Q: The target is a zeta toxin domain-containing protein from Xanthocytophaga: MNVSSTEELYGDQYTTVYFLLVQKIAIVKVHNAFVPMSNYREALRQIAGFAEQRQINKLIIDAQNLVAYHRPSVEWSFTDWKRQAFNHGLSVYCYVLPRNEEYQKKLKNEIHRIKNANPDLGFLKQIRISFCDSLDEAVME

The starting nanobody, numbered sequentially along its chain, is: QVQLQESGGGLVQAGGSLRLSCAASGSTISGNDMTWYRQAPGKQREWVATMLSETLILYASSVEGRFTLSRDNAKNTVYLQMNSLKPEDTAVYYCNLQANGQRYWGQGTQVTVSS

The predicted pose of the binder on its target:
């Protein structure tokens, strides 16, 4: 049983961002089957702002509920947002995969496509992205 | 129609304990996020605890070690055991269920901790 002292960094109807104080792990919990582009970008902006002032050792993106996503926003998050976060020391990411197996494959393939399509972005080679089946696994890795 | 009913609030002396209950109808609590928030008069609503899984339970630093969140799936009910209560814990406590892209709220239960 995992009990953790935590701070809620951000919340709207689509996402909640938790920060585990001891482990310095941020968790983005996605509540819906999709997240509108503006809400997605705002949640990430808040995390990047937090990272400017406090160390985040790992960002977990809990995508278990997702069955749809906006491809340009996901690509933007890799090419632009993650570069910003990398400059503040965030280099470890874990995705908790969608429960729907078809969407699991789609998400993994999209992430691999984005990395392969951007070989000139050197920081993408320096970040670690892993995939997990549960939040418990993601926290322990 | 999903409904949440909180109960178990009341007046208690500092150092005492209370157990809050949140009974859900119209939706199962199993597999869904259950959260407690609280709001003191004149203040913004404050996150207290969330059950993200049967084994991953998160607590605000102000309550960690004193409060315990649990669920009984057979009764479709979530519990917040509050020990070592302080006057600062005085608030209306709200249960929240996040299911199918919607957030459902109960009406709240008053907890008052006297010194």
């Amino acid at each position: 049983m995992n009990v953790s002292s935590t701070e809620e960094l951000y919340g709207d109807q689509y996402t909640t961002v938790y920060f585990l104080l001891v482990q310095k792990i941020a968790i983005v919990k996605v509540h819906n089957a999709f997240v509108p582009m503006s809400n997605y970008r705002e949640a990430l902006r808040q995390i990047a702002g937090f990272a400017e002032q406090r160390q985040i050792n790992k960002l977990i993106i809990d995508a278990q509920n997702l069955v749809a996503y906006h491809r340009p926003s996901v690509e933007w998050s890799f090419t632009d947002w993650k570069r910003q976060a990398f400059n503040h020391g965030l280099s470890v990411y874990c995705y908790v995969l969608p429960r729907n197996e078809e969407y699991q494959k789609k998400l993994k393939n999209e992430i691999h496509r984005i990395k392969n399509a951007n070989p000139d972005l050197g920081f993408l080679k320096q970040i670690r992205i892993s995939f997990c089946d549960s939040l418990d696994e993601a926290v322990m890795e | 129609q999903v409904q949440l009913q909180e109960s178990g609030g009341g007046l208690v002396q500092a150092g005492g304990s209370l157990r809050l209950s949140c009974a859900a109808s119209g939706s199962t609590i199993s597999g869904n996020d259950m959260t407690w928030y609280r709001q003191a008069p004149g203040k913004q609503r404050e996150w207290v605890a969330t059950m993200l899984s049967e084994t991953l339970i998160l607590y605000a630093s102000s309550v960690e070690g004193r409060f315990t969140l649990s669920r009984d799936n057979a009764k479709n009910t979530v519990y917040l055991q509050m020990n070592s209560l302080k006057p600062e814990d005085t608030a209306v406590y709200y249960c929240n269920l996040q299911a199918n892209g919607q957030r459902y709220w109960g009406q709240g239960t008053q907890v008052t901790v006297s010194s």

A: All structures and binding changes here are computed predictions, not observations.

Q: The first trial is p.Thr55Ser, in the binder's CDR2, where threonine hydrogen-bonds to target Asp136. Which way, if any, would binding move?

A: It is predicted to stay put. Serine keeps the hydroxyl and the bond, so threonine's methyl group seems dispensable.

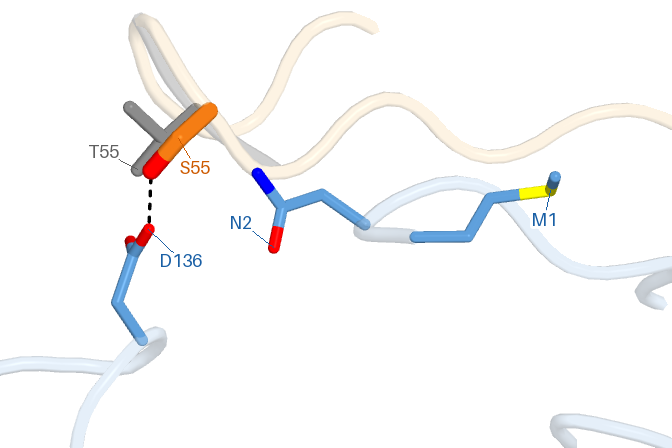
Mutation p.Thr55Ser near target Met1, Asn2 and Asp136, with the old side chain gray, the new one orange and target residues blue. These views use one predicted model apiece and draw its polar contacts as dashes; the description keeps to bonds found in a majority of the models.

Q: Leu58 in CDR2 rests against target Thr6, Tyr18 and Leu20. What's the verdict on p.Leu58Gly?

A: Unfavourable, with weaker predicted binding. Glycine only grazes target Ser4 and Thr6, probably leaving a largely nonpolar patch uncovered.

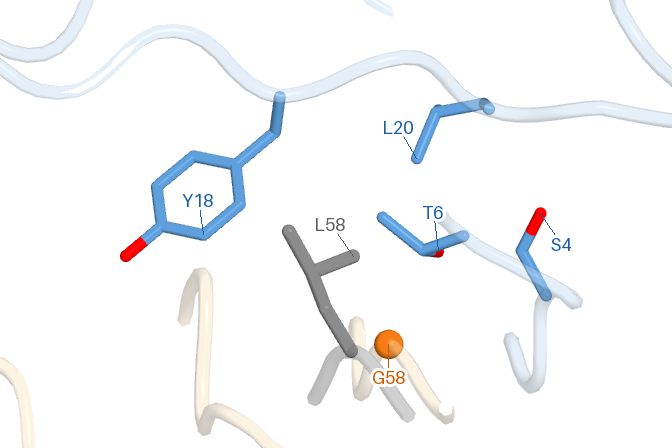
Mutation p.Leu58Gly with target Ser4, Thr6, Tyr18 and Leu20.

Q: In CDR2, Ser53 hydrogen-bonds to target Asp136, while Tyr59 touches target Val3 and pairs its backbone with Ser4 and Thr6. True or false: together, p.Ser53Thr and p.Tyr59Val change binding very little.

A: False; predicted binding improves, and this becomes the current lead. Thr53 keeps the bond and adds contact with target Leu135, while Val59 preserves tyrosine's contacts. The extra packing may help, as may valine's preference for an extended backbone, but neither mutation can be credited alone.

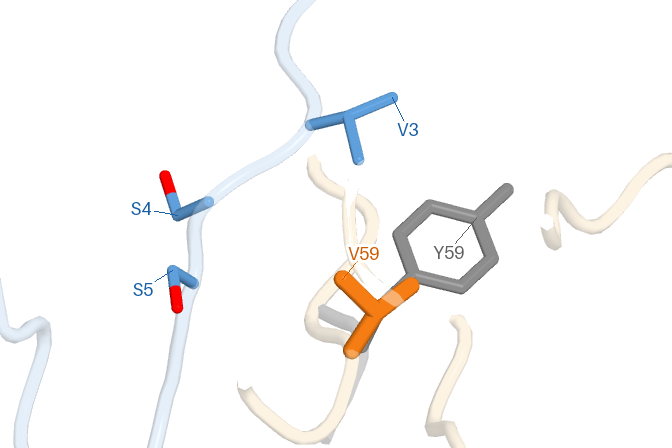
Mutation p.Tyr59Val with target Val3, Ser4 and Ser5.

Q: In this lead, the backbone of CDR3's Gly101 hydrogen-bonds to target Gln13. What would you expect p.Gly101Ala to do to binding?

A: Probably nothing. Alanine trades that bond for contact with target Tyr14 and Asn32, apparently an even exchange. Glycine stays.

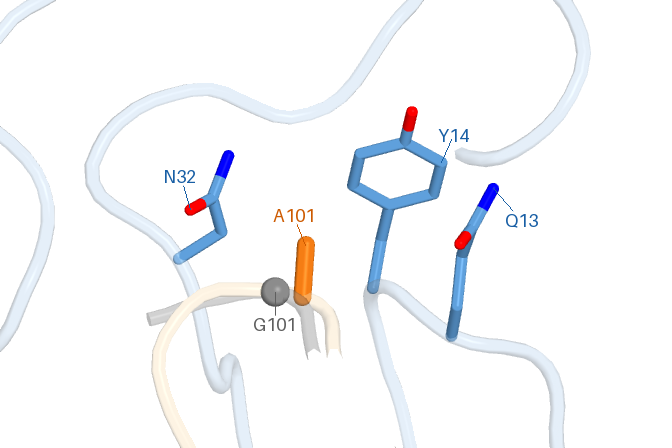
Mutation p.Gly101Ala with target Gln13, Tyr14 and Asn32.

Q: Val59 touches target Val3 and pairs with the backbone of Ser4 and Thr6. Does p.Val59Trp gain or lose affinity?

A: Neither; predicted affinity is conserved. Tryptophan adds a hydrogen bond to target Asn2, but the backbone pairing shifts and binder Ile57 loses its hold on Asn2 and Val3. These changes may cancel, and valine stays.

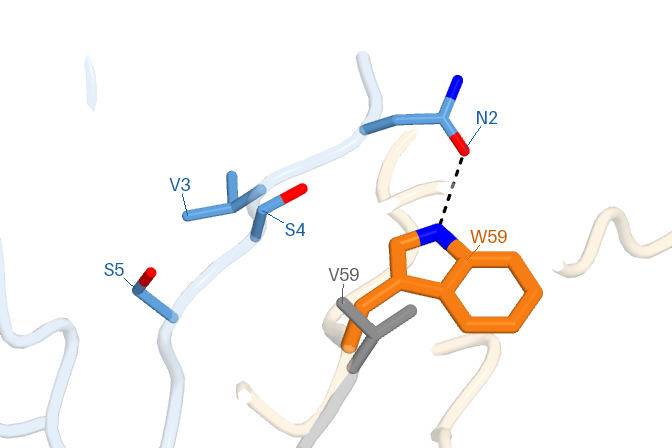
Mutation p.Val59Trp with target Asn2, Val3, Ser4 and Ser5.

Q: CDR2's Leu52 nestles against target Ile27, Lys29 and Leu135. In what direction, if any, would p.Leu52Val move binding?

A: Sharply downward, in the prediction. Valine still meets Lys29 and Leu135 but misses Ile27, and binder Thr55 and Ile57 lose their backbone bonds to target Asn2. Leucine's reach likely helps seat the whole loop.

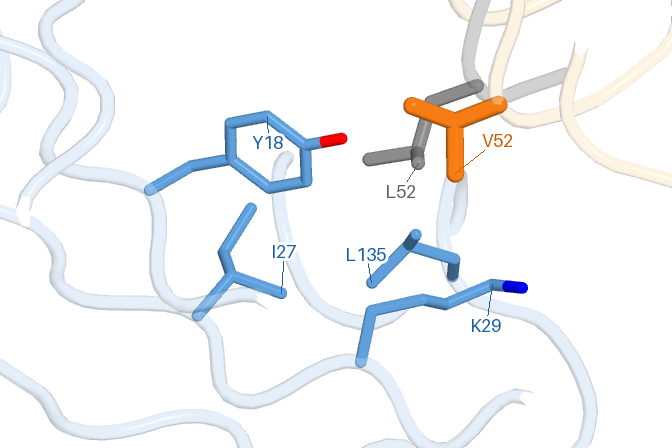
Mutation p.Leu52Val with target Tyr18, Ile27, Lys29 and Leu135.

Q: Leu56, also in CDR2, only brushes target Asn2, Ser4, Asp136 and Val139. How is p.Leu56Glu judged?

A: Unfavourably: modelled binding weakens. Glutamate hydrogen-bonds to Asn2 but brings a negative charge close to Asp136, and the repulsion plausibly outweighs the new bond.

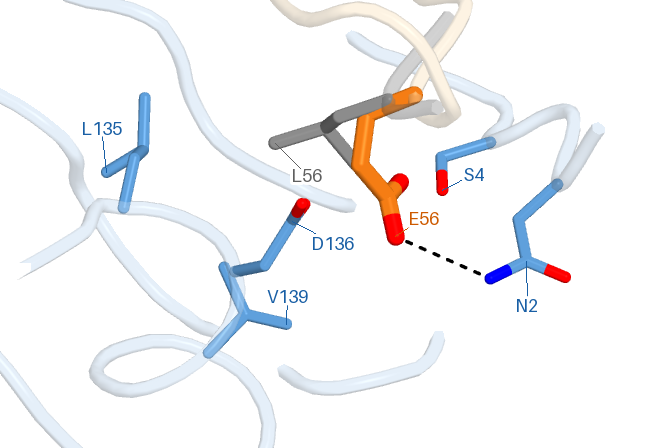
Mutation p.Leu56Glu with target Asn2, Ser4, Leu135, Asp136 and Val139.

Q: CDR3's Asn100 lightly touches target His31 and Asn32. True or false: p.Asn100Asp makes little difference against the current lead.

A: True, as predicted. Aspartate has no lasting target contact, suggesting this side chain contributes little. The lead stands.

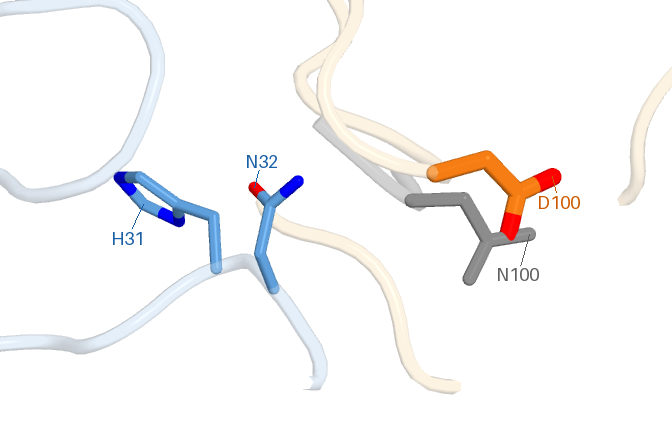
Mutation p.Asn100Asp with target His31 and Asn32.

Q: CDR1's Asp33 forms a salt bridge with target Lys29 and a hydrogen bond to His31, which CDR3's Gln98 also touches. What should p.Asp33Ile with p.Gln98Lys do?

A: Probably weaken binding greatly. Ile33 still touches Lys29 and Lys98 touches His31, but aspartate's polar bonds vanish, as do those from binder Tyr37, Thr50 and Glu64. Losing the salt bridge is a plausible cause, though the added positive charge could share the blame.

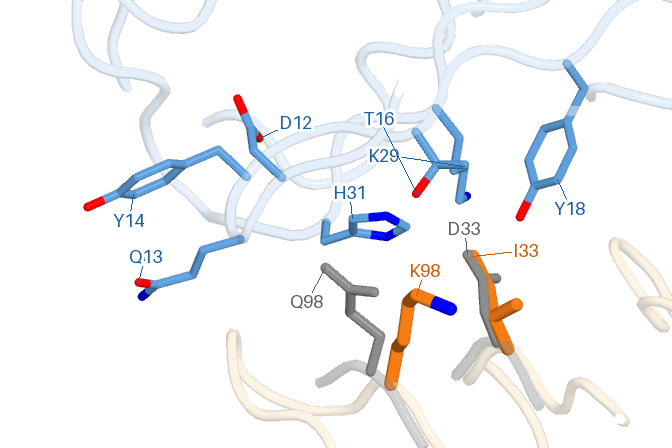
Mutations p.Asp33Ile and p.Gln98Lys with target Tyr18, Lys29, His31 and nearby residues.

Q: Leu58 covers target Thr6, Tyr18 and Leu20, and Asn100 skims target His31 and Asn32. Does p.Leu58Ile with p.Asn100Leu gain or lose affinity?

A: It loses predicted affinity. Ile58 misses Leu20, Leu100 finds no stable partner, and binder Thr50 no longer packs against Tyr18. Isoleucine's shape or an exposed leucine could be responsible; this trial cannot separate them.

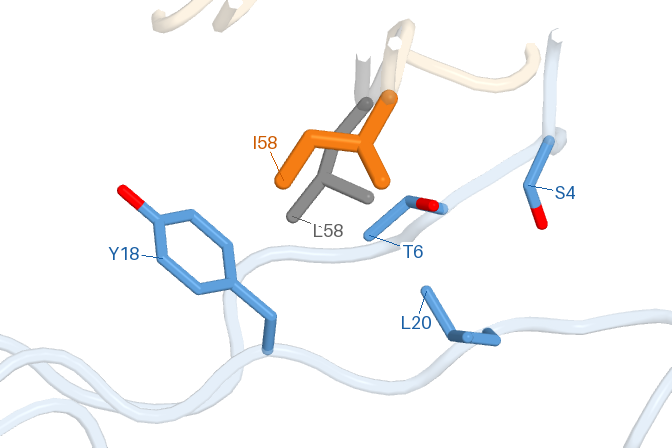
Mutation p.Leu58Ile with target Ser4, Thr6, Tyr18 and Leu20.

Q: Next are p.Asp33Asn, at the salt bridge to target Lys29, and p.Leu58His, at the contact with target Thr6, Tyr18 and Leu20. Which way, if any, would binding go?

A: Far downward, by prediction, and the variant has no reliable placement on the target, so its contacts are unknown. Removing the charge and putting a polar ring on a nonpolar patch could each hurt.

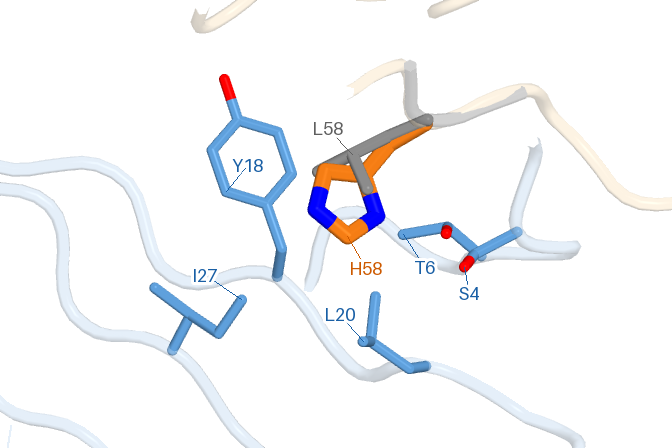
Mutation p.Leu58His, laid onto the earlier design's pose, with target Ser4, Thr6, Tyr18, Leu20 and Ile27.

Q: Thr53 touches target Leu135 and hydrogen-bonds to Asp136. What's the verdict on p.Thr53Arg?

A: Unfavourable, with weaker computed binding. Rather than pairing with Asp136, arginine gives up both contacts and lies against target Gln64, near the positive Arg99. It seems too long for this spot and meets a like charge instead.

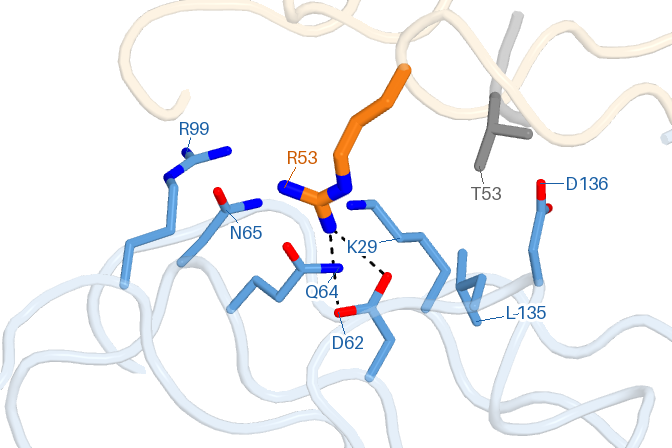
Mutation p.Thr53Arg with target Gln64, Arg99, Leu135, Asp136 and nearby residues.

Q: Leu52 sits against target Ile27, Lys29 and Leu135, and Gln98 against target His31. True or false: p.Leu52Lys with p.Gln98His leaves binding much the same.

A: False; predicted binding deteriorates severely, and no trustworthy arrangement of the complex emerges. A lysine among nonpolar groups and beside target Lys29 is a likely problem, but histidine's part is unresolved.

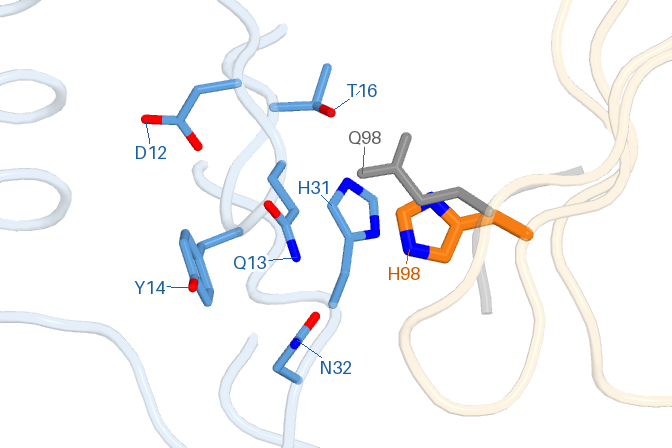
Mutation p.Gln98His with target Asp12, Gln13, Tyr14, Thr16, His31 and Asn32.

Q: Back at Leu58, over target Thr6, Tyr18 and Leu20, what would you expect from p.Leu58Val?

A: Probably no change in binding, so leucine stays. Valine keeps Thr6 and Tyr18 but not Leu20. Given glycine's result, covering those first two appears to be what matters, and losing Leu20 is unlikely to explain the earlier isoleucine trial.

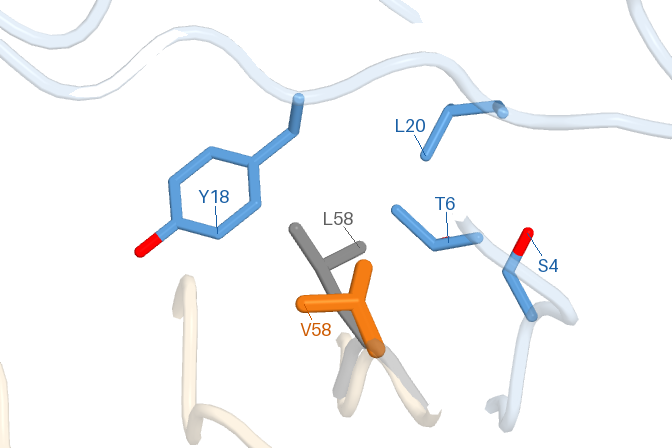
Mutation p.Leu58Val with target Ser4, Thr6, Tyr18 and Leu20.

Q: Gln98 touches target His31 without hydrogen-bonding to it. Does p.Gln98Thr gain or lose affinity?

A: It gains predicted affinity and becomes the current lead. Threonine keeps the contact and adds a hydrogen bond to His31, while binder Arg103 also settles against that ring. A short polar side chain seems better placed here, even though binder Tyr37 loses its bond to target Glu8.

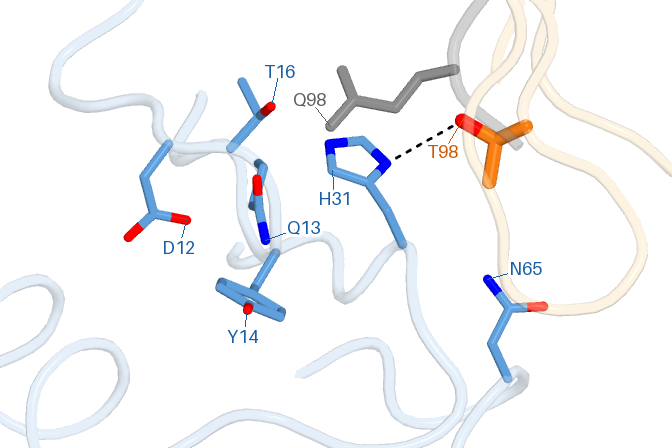
Mutation p.Gln98Thr with target His31 and nearby Asp12, Gln13, Tyr14, Thr16 and Asn65.

Q: In this lead, Gly101's backbone hydrogen-bonds to target Asn32. In what direction, if any, would p.Gly101Ala move binding now?

A: Upward, in the prediction, making this the current lead. Alanine nestles against target Asn32, Ala33 and Asn65. The same mutation is neutral alongside Gln98, so Thr98 may position CDR3 where the added methyl group finds a better fit.

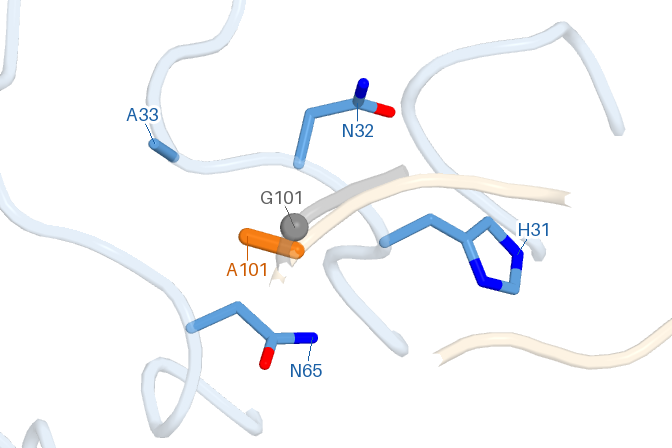
Mutation p.Gly101Ala with target His31, Asn32, Ala33 and Asn65.

Q: Thr98 hydrogen-bonds to target His31, and Ala101 touches target Asn32, Ala33 and Asn65. What's the verdict on p.Thr98Val with p.Ala101Gly?

A: Unfavourable; predicted binding weakens. Valine touches His31 but cannot hydrogen-bond to it, and glycine swaps alanine's packing for a backbone bond to Asn32. Undoing the previous gain could alone explain this, so the hydroxyl's worth remains uncertain.

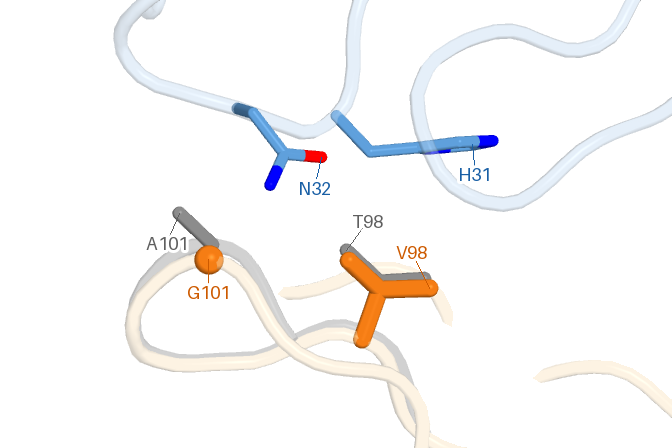
Mutations p.Thr98Val and p.Ala101Gly with target His31 and Asn32, the old binder laid onto the new pose.

Q: Thr98 both touches and hydrogen-bonds to target His31. True or false: p.Thr98Asp changes binding very little.

A: True, by prediction, so threonine stays. Aspartate keeps both interactions, while binder Arg103 trades its hydrogen bond with target Asp12's backbone for one with His31. Either short polar residue seems to serve.

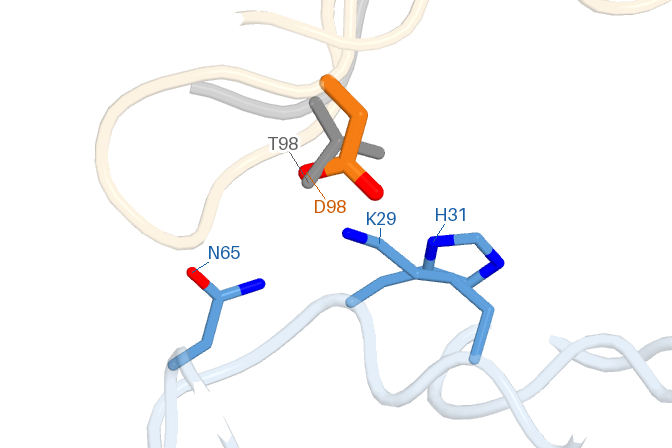
Mutation p.Thr98Asp with target Lys29, His31 and Asn65.

Q: Which design is best overall?

A: The one carrying p.Ser53Thr, p.Tyr59Val, p.Gln98Thr and p.Gly101Ala. It is predicted to bind far better than the start, with a confidently modelled interface.

Its sequence is: QVQLQESGGGLVQAGGSLRLSCAASGSTISGNDMTWYRQAPGKQREWVATMLTETLILVASSVEGRFTLSRDNAKNTVYLQMNSLKPEDTAVYYCNLTANAQRYWGQGTQVTVSS

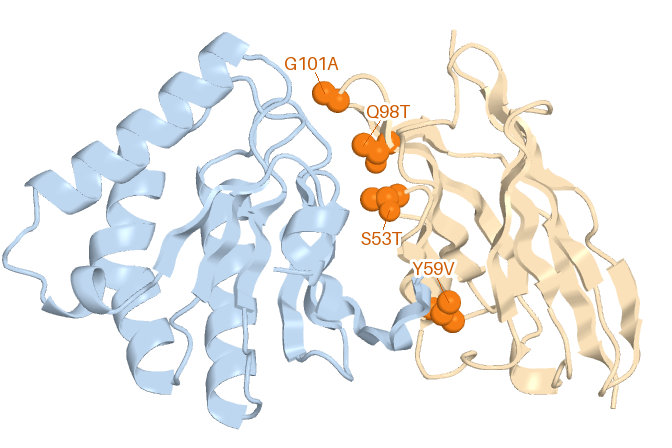
The whole final complex, target pale blue and binder pale orange, with side chains that differ from the start as orange spheres.

Q: What does this target want from a binder?

A: The predictions favour backbone pairing from binder positions 55, 57, 59 and 61 to the target's N-terminal strand, with valine or tryptophan fitting at 59. Beside it they favour nonpolar cover: leucine at 52 against target Ile27 and Leu135, and leucine or valine at 58 over target Thr6 and Tyr18. Binder Trp47 and Thr50 also contact Tyr18, though neither is varied here.

Among polar contacts, they favour small hydroxyl residues at 53 and 55 for target Asp136, and threonine or aspartate at 98 for target His31. Asp33 opposite target Lys29 looks worth keeping, although it is only ever changed along with another position. Alanine is favoured at 101 once Thr98 is present.

The predictions argue against shortening Leu52, stripping the side chain from 58, and pairing like charges, as with glutamate at 56 near target Asp136 or arginine at 53 near target Arg99.